Single-residue swaps in a minibinder against DarP

The target is DarP, the dual-action ribosomal maturation protein, from Betaproteobacteria. The site addressed here spans several of its helices and two loops.

Target sequence: MIHADHDDNLPDDEEGLPLPPSKSQRKRDMHALQDLGEQLVALSVDQLKKVPMPEALADAVREAKRMTKHEARRRQMQYVGKLMRHIDPEPIQAQLDVFNGLSKAEIARQHRLERLRSEVLDDEKVLQRIVETWPEADFQQLRTLRRNALKEREQNKPPRAFRELFRVLRDLDVGAAAPPADEPRDDDEE

Starting minibinder, 84 residues: MTSEEMEARLRELKERARQQAGKGDVAESNRIMDELDDLFEEAVEAADPVAERILELLMNSSVMKGGPAAAPYKEYFEAAKRQQ

Computed backbone of the complex, before any changes:
């Protein structure tokens, strides 16, 4: 390659040919592999079973999950990262993207609730929309929380009513977006 | 609470919050956030350097909360810092 692929018909504007990873790209990928290992350890036991990976890596991840002491877990995470260097990360990343999509849906729900809280703080008339959406909503509670949150902010006080307002809205929404979190499971391995 | 105890509590809360990202356990998520709020207030009132790190966590925990919803926390922290 005469130029570091700059004059190679600009692959970014054609999209036709995959390029092999450069040396600099592989160094960035190694840093991302350590992050990927951390994501693996954060999965539930059931999620982890669905990730395609070599048994040596699976064992190391399960051992990291069992460790409760910070120093031991940090060292085990470094070992997981080293094992990640010797595998193809693509199938692992693909399965994590599936799981993150489920988590992203929950994140999007939380974002809508945070936007709703902001709307309530900006305009008291939004409270009417809330009680129309959720008939079980306590209008007086919401109005009191709104007033207290605005006062806390103006007085630079701890934002307790601000946090509580979100909690109340999220609890109202619990049946609309997703089932409640699973009841404690006897066969959960967490 | 001592600074070392606040650091240990923060480390515990960060790990619990990370474990919540894929589980959807609403009650545990609420407990974690309430405990983090309490720890933040305690650290701010003690003028402990951990308060700023807790503020960063609150801003970055927006994975569940949609970005920089931590503005009231930041305003509280900055006001308290000016009074010290």
């Amino acid at each position: 390659m005469i130029h570091a692929d700059h004059d190679d018909n600009l692959p970014d504007d054609e999209e036709g040919l995959p390029l092999p990873p450069s040396k600099s790209q592989r160094k960035r990928d190694m840093h991302a592999l350590q992050d990927l290992g951390e994501q693996l350890v954060a999965l539930s036991v059931d999620q982890l079973k669905k990730v395609p990976m070599p048994e040596a890596l699976a064992d190391a991840v399960r051992e990291a999950k069992r460790m409760t002491k910070h120093e031991a877990r940090r060292r085990q995470m470094q070992y997981v990262g080293k094992l990640m260097r010797h595998i193809d990360p693509e199938p692992i990343q693909a399965q994590l993207d599936v799981f993150n999509g489920l988590s992203k849906a929950e994140i999007a729900r939380q974002h809508r609730l945070e936007r709703l809280r902001s709307e309530v703080l900006d305009d008291e008339k939004v409270l009417q929309r809330i009680v129309e959406t959720w008939p079980e909503a306590d209008f007086q509670q919401l109005r009191t929380l709104r007033r207290n949150a605005l006062k806390e902010r103006e007085q630079n006080k701890p934002p307790r009513a601000f946090r509580e307002l979100f909690r109340v809205l999220r609890d109202l929404d619990v049946g609309a977006a997703a089932p409640p979190a699973d009841e404690p499971r006897d066969d959960d391995e967490e | 609470m001592t600074s070392e105890e606040m650091e240990a509590r923060l480390r515990e809360l960060k790990e619990r919050a990370r474990q919540q990202a894929g589980k959807g356990d609403v009650a545990e998520s609420n407990r974690i956030m309430d405990e983090l709020d309490d720890l933040f207030e305690e650290a701010v009132e003690a003028a402990d350097p951990v308060a700023e790190r807790i503020l960063e966590l609150l801003m970055n925990s927006s994975v569940m909360k949609g970005g920089p919803a931590a503005a009231p926390y930041k305003e509280y922290f900055e006001a308290a810092k000016r009074q010290q």

One part of the target site runs from D97 through the G101–L102 loop into a helix bearing I107, Q110, H111 and E114. Another comprises the N156–P159 loop, F162 and the helical arginines R153, R160, R163, R167 and R170. Helical residues from R28 to Q47 also contribute.

All structures and binding outcomes described here are predicted, not measured. Each trial makes one swap in the parent sequence, meaning the best binder so far, and a swap is carried forward only if it improves on that sequence.

The first trial is V26Q, in binder helix 2, where the valine grazes target R170. Predicted affinity, with the parent sequence as reference, is maintained. The binder shifts, and the glutamine only brushes target E106 and Q110, so neither side chain appears to contribute much in this setting.

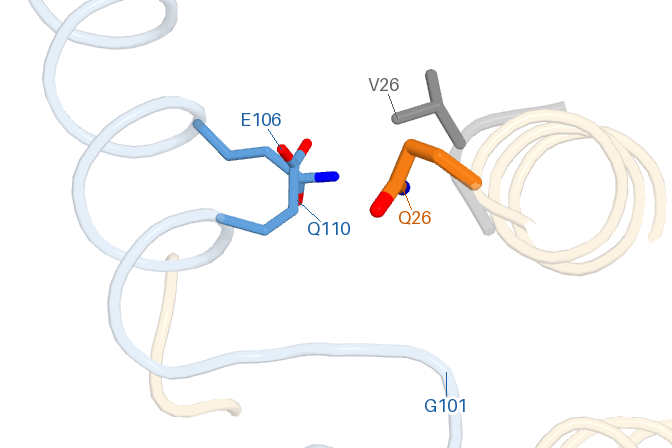
V26Q near target G101, E106 and Q110, with the old side chain in gray, the new one in orange and target residues in blue. Only one of the repeated predictions is pictured each time, with dashes for its possible hydrogen bonds; the discussion ignores those that don't recur across predictions.

The next swap evaluated is E75Y, in helix 4, where the glutamate forms a salt bridge with target R153. The result is predicted to be a looser binder than the parent sequence. No reliable pose emerges for it. The likely cause is that a neutral tyrosine cannot replace the charge pairing.

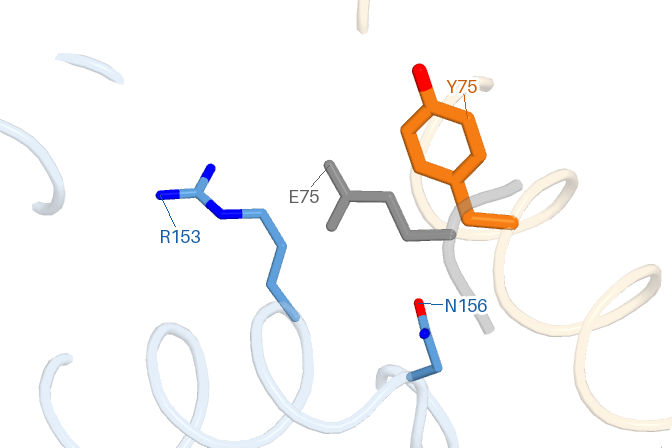
E75Y with target R153 and N156.

Binder K65 lies in a loop, close to the like charge of target R163. Once K65Y is made, the binder is expected to grip about as tightly as the parent sequence. The pose moves and the tyrosine finds no lasting partner, which suggests that relieving this repulsion is worth little by itself.

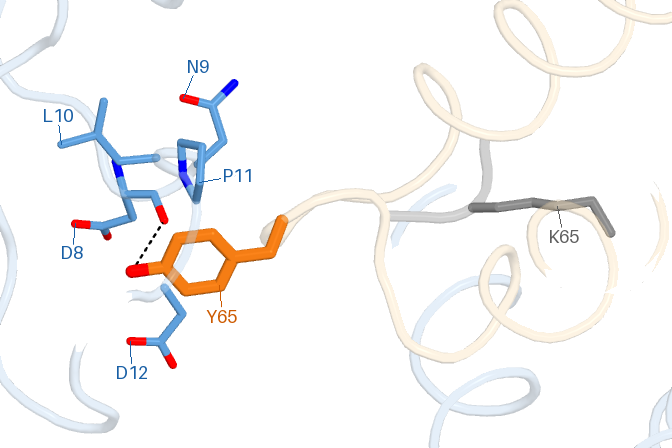
K65Y with target D8, N9, L10, P11 and D12.

G67T replaces a glycine in the same loop that has no stable contact with the target. Against the parent sequence, the computed outcome is strongly positive for binding, and the swap is carried forward. The binder resettles with T67 against target H111, while binder N30 gains contact with target R170 and binder S62 with target I107. Threonine offers a small packing surface and restricts the backbone more than glycine does, and either property may help seat the loop.

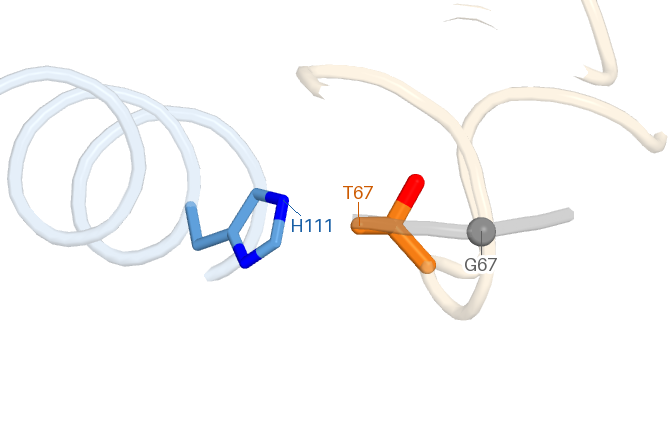
G67T with target H111.

P72W alters a helix 4 proline that rests against target R153 and F162. The predicted result is much poorer binding, and the variant cannot be placed on the target with confidence. The fused rings of tryptophan may be too large for the space the proline occupies.

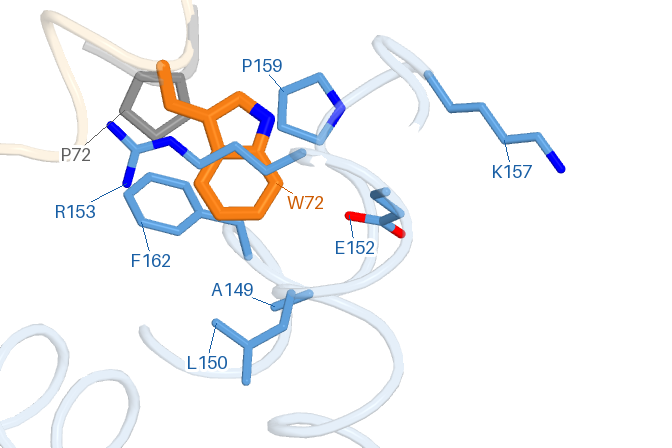
P72W overlaid on the earlier pose, with target residues including R153, P159 and F162.

V63L lengthens a loop residue that touches target Q110 and makes a backbone hydrogen bond to target H111. Modelled affinity decreases relative to the parent sequence. The leucine keeps both interactions and also reaches target I107, but the pose changes and binder Y73 loses its packing against target F162. The added local contact seems to come at the expense of fit elsewhere.

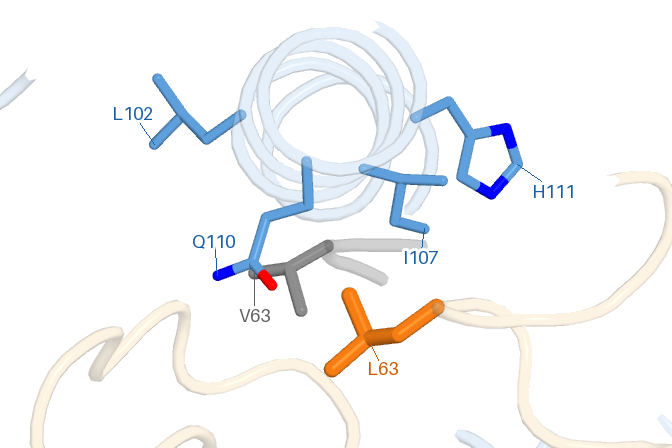
V63L with target L102, I107, Q110 and H111.

Y76W is evaluated at a helix 4 position where tyrosine lies across target K157, P158 and P159. The variant is predicted to be a tighter binder and becomes the parent sequence. Tryptophan meets the same residues, and its broader ring probably covers the proline-containing loop more fully. Elsewhere, binder S29 gains a hydrogen bond to the backbone of target N100, while target R167 gains a backbone hydrogen bond from binder D34 and a salt bridge with binder D38.

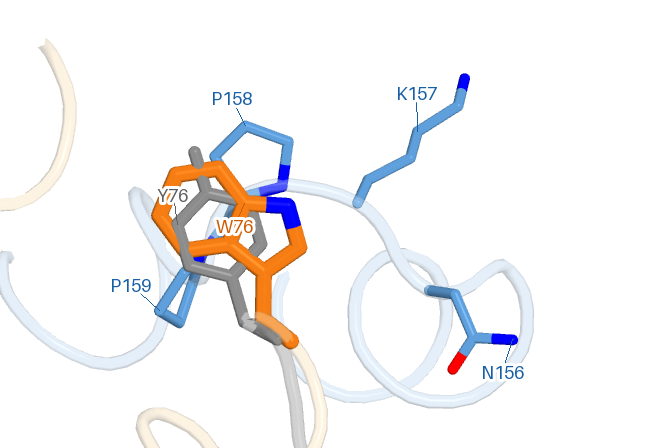
Y76W with target N156, K157, P158 and P159.

Binder E41, in helix 2, sits against target P158 and R160 and forms salt bridges with R160 and R163. With E41Q in place, the binder is expected to hold the target far more loosely than the parent sequence does. No dependable pose is obtained. Because glutamine has nearly the shape of glutamate, the likely problem is that it gives up the charge and supplies nothing in return.

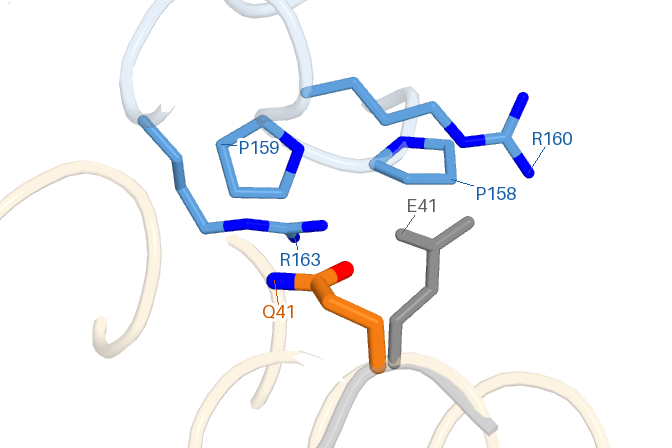
E41Q overlaid on the earlier pose, with target P158, P159, R160 and R163.

D37L, one turn earlier in helix 2, replaces an aspartate that contacts target R163 and pairs with target R167. The computed outcome against the parent sequence is positive for binding, and the swap is kept. Leucine still lies against R163. Binder D34 and D38 lose contacts with R167, but D34 gains a backbone hydrogen bond to R163, binder K14 pairs with target D35, and binder E56 meets target R28. Leucine plausibly suits the aliphatic stem of the arginine, although the distant changes may also contribute.

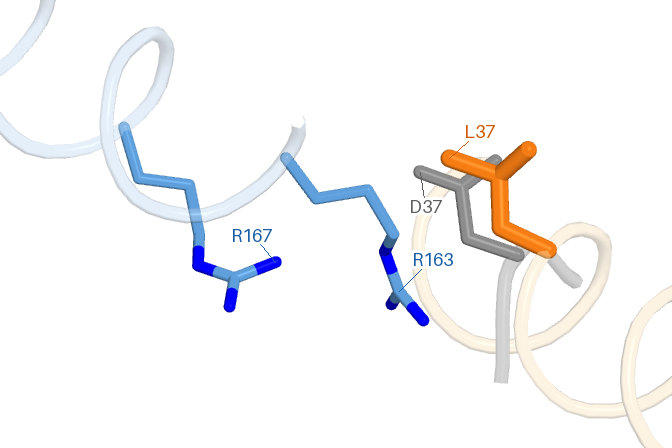
D37L with target R163 and R167.

E41Y replaces the helix 2 glutamate, which now touches target P158 and R160 and forms a salt bridge with the latter. On balance, predicted binding is unaffected. The tyrosine lies along target P159, R160 and R163 and hydrogen-bonds to the P159 backbone. These contacts may repay the lost charge in a way glutamine does not, though the two swaps are made in different parent sequences.

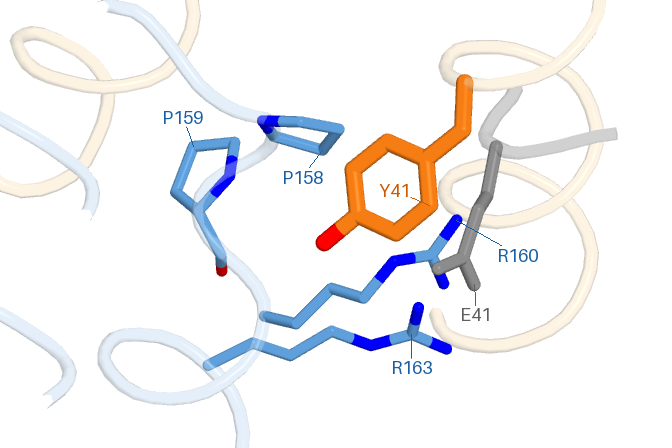
E41Y with target P158, P159, R160 and R163.

K65R changes the loop lysine, which at this stage only skims target H111. Predicted affinity stays at the level of the parent sequence. In a shifted pose the arginine forms a salt bridge with target E90, while binder K14 parts from target D35 and binder Q20 from target N100. The gains and losses appear to cancel.

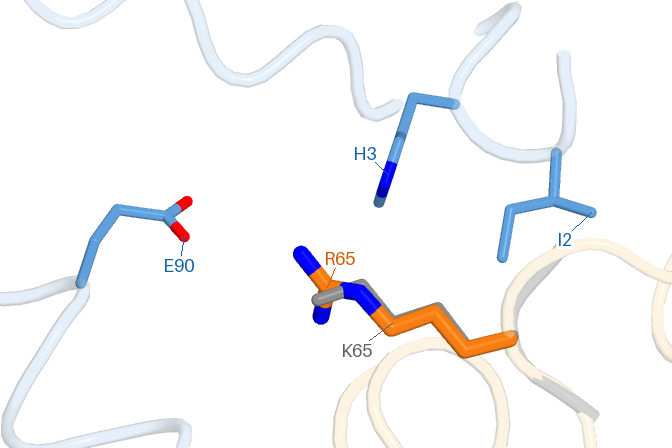
K65R with target I2, H3 and E90.

The following trial evaluates S29N, at a helix 2 serine that hydrogen-bonds to the backbone of target N100. The variant is modelled as a looser binder than the parent sequence. Asparagine makes only glancing contact with target N100 and L102, and binder Q20 also leaves N100. The swap seems to forfeit a hydrogen bond without adding useful packing.

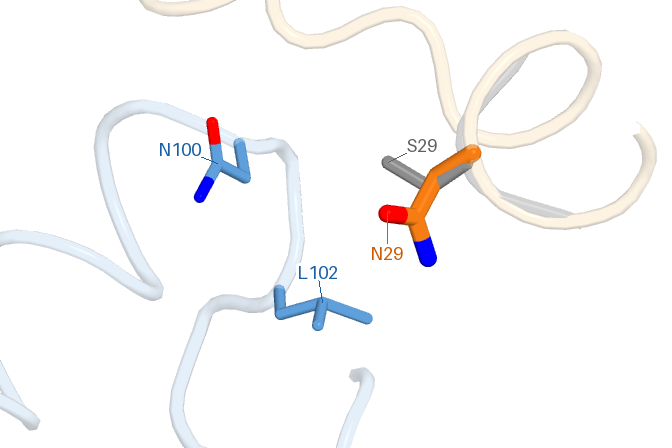
S29N with target N100 and L102.

Binder A69 is a loop residue set against target E114. Once A69R is made, the predicted grip is far weaker than that of the parent sequence. The arginine forms a salt bridge with E114 and reaches target F166, but it also brings its charge near target R170, and binder Q20 and V26 lose their contacts with target N100 and G101. Repulsion and bulk probably outweigh the new pairing.

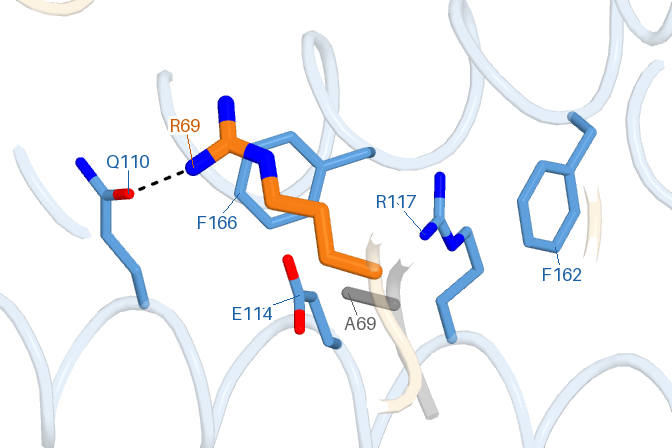
A69R with target Q110, E114, R117, F162 and F166.

S29F puts an aromatic ring in place of the serine bonded to the target N100 backbone. Compared with the parent sequence, the computed outcome is flat. The binder moves, the phenylalanine settles on target L102, and binder T67 gains a hydrogen bond to target E114. Unlike asparagine, the ring may provide enough hydrophobic contact to offset the lost bond.

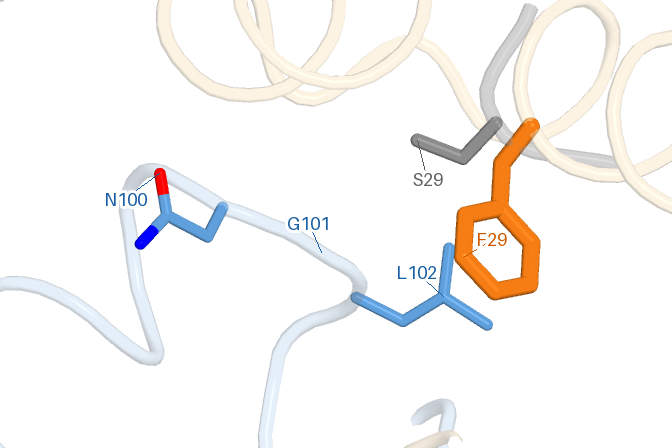
S29F with target N100, G101 and L102.

T67Q exchanges the loop threonine that leans on target H111. The prediction comes out as poorer binding. Glutamine still contacts H111, and the accompanying losses at binder Q20 and V26 also occur in neutral swaps, so the contacts do not explain the decline. Since threonine outperforms both glycine and glutamine, its compact, branched shape may be what matters.

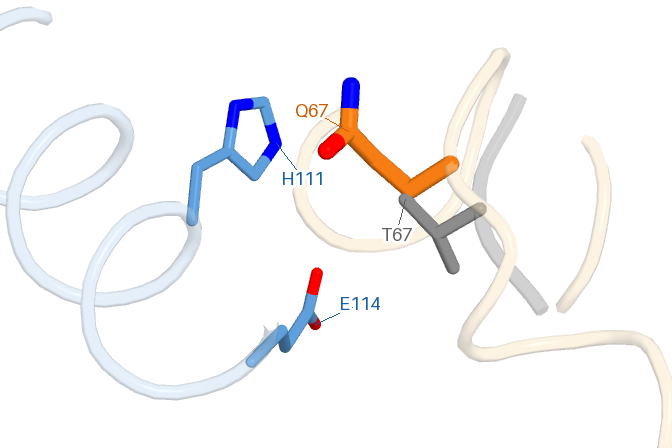
T67Q with target H111 and E114.

P72Y replaces the helix 4 proline beside target R153 and F162. Computed affinity is maintained relative to the parent sequence. The pose adjusts, and tyrosine keeps both contacts, adds target P159 and hydrogen-bonds to the R153 backbone. The position can evidently accept a ring, and tyrosine's smaller size and hydroxyl may explain why it fares better than tryptophan.

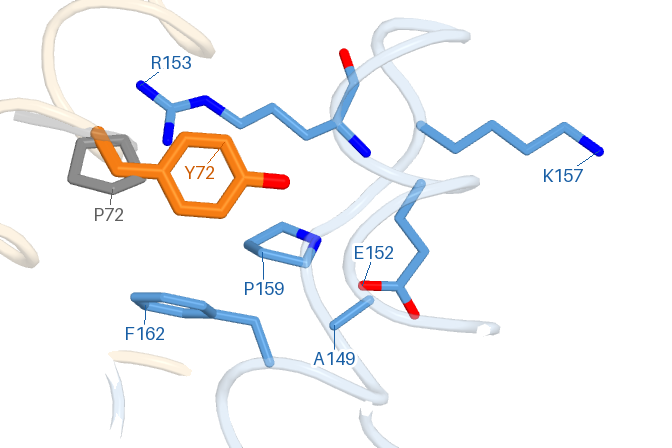
P72Y with target residues including R153, P159 and F162.

Q19R is evaluated in helix 1, where the glutamine makes no persistent target contact. The variant is predicted to be about as tight a binder as the parent sequence. Arginine finds no partner either, consistent with a position outside the interface.

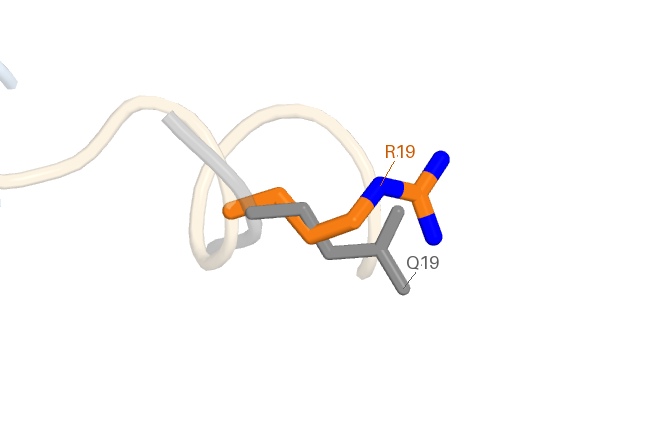
Q19R, with no target residue close enough to be drawn.

A69W enlarges the loop alanine that abuts target E114. With this swap, the binder is expected to grip much more loosely than the parent sequence, and its placement on the target is uncertain. Taken with the arginine result, this suggests that there is little room here for a large side chain, charged or aromatic.

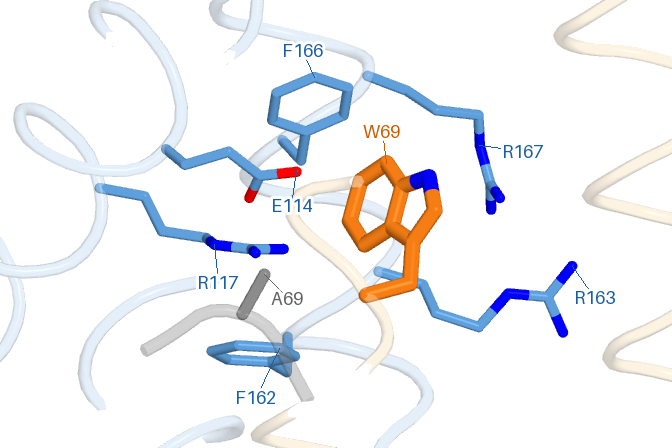
A69W overlaid on the earlier pose, with target residues including E114, R117, F162 and F166.

The best design overall carries D37L, G67T and Y76W. It is predicted to bind far better than the starting minibinder, and its interface is modelled with confidence.

Final sequence: MTSEEMEARLRELKERARQQAGKGDVAESNRIMDELLDLFEEAVEAADPVAERILELLMNSSVMKGTPAAAPYKEWFEAAKRQQ

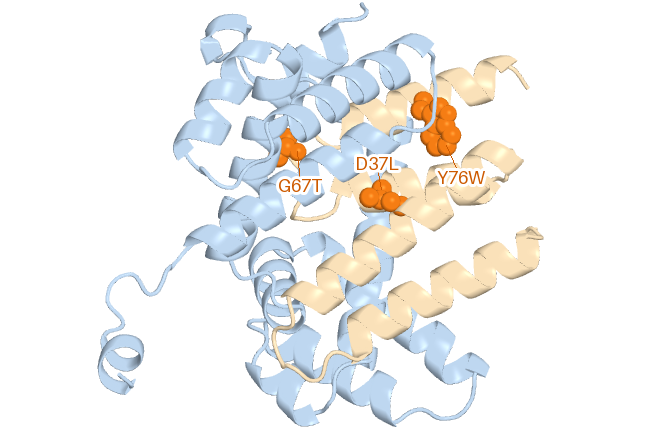
The final complex, with the target in pale blue, the binder in pale orange and the side chains that differ from the start as orange spheres.

The predictions favor a binder that engages DarP through helix 2, helix 4 and the loop preceding helix 4. Facing the target's arginines, they favor acidic residues, notably binder E41 at R160 and binder E75 at R153, with D34, D38 and E45 also forming salt bridges in the final model. Packing can serve here too: leucine is preferred to aspartate at binder position 37, against target R163, and tyrosine can stand in at 41. The target's K157–P159 loop is best met by a broad aromatic, binder W76. Along target Q110 to E114, the predictions favor the compact binder residues V63, T67 and A69, while position 29 does equally well with a serine bonded to target N100 or a phenylalanine against target L102.

The predictions disfavor large side chains at binder position 69, tryptophan at 72, leucine at 63, and glycine or glutamine at 67. They also disfavor giving up a salt bridge or hydrogen bond at 29, 41 or 75 without a compensating contact.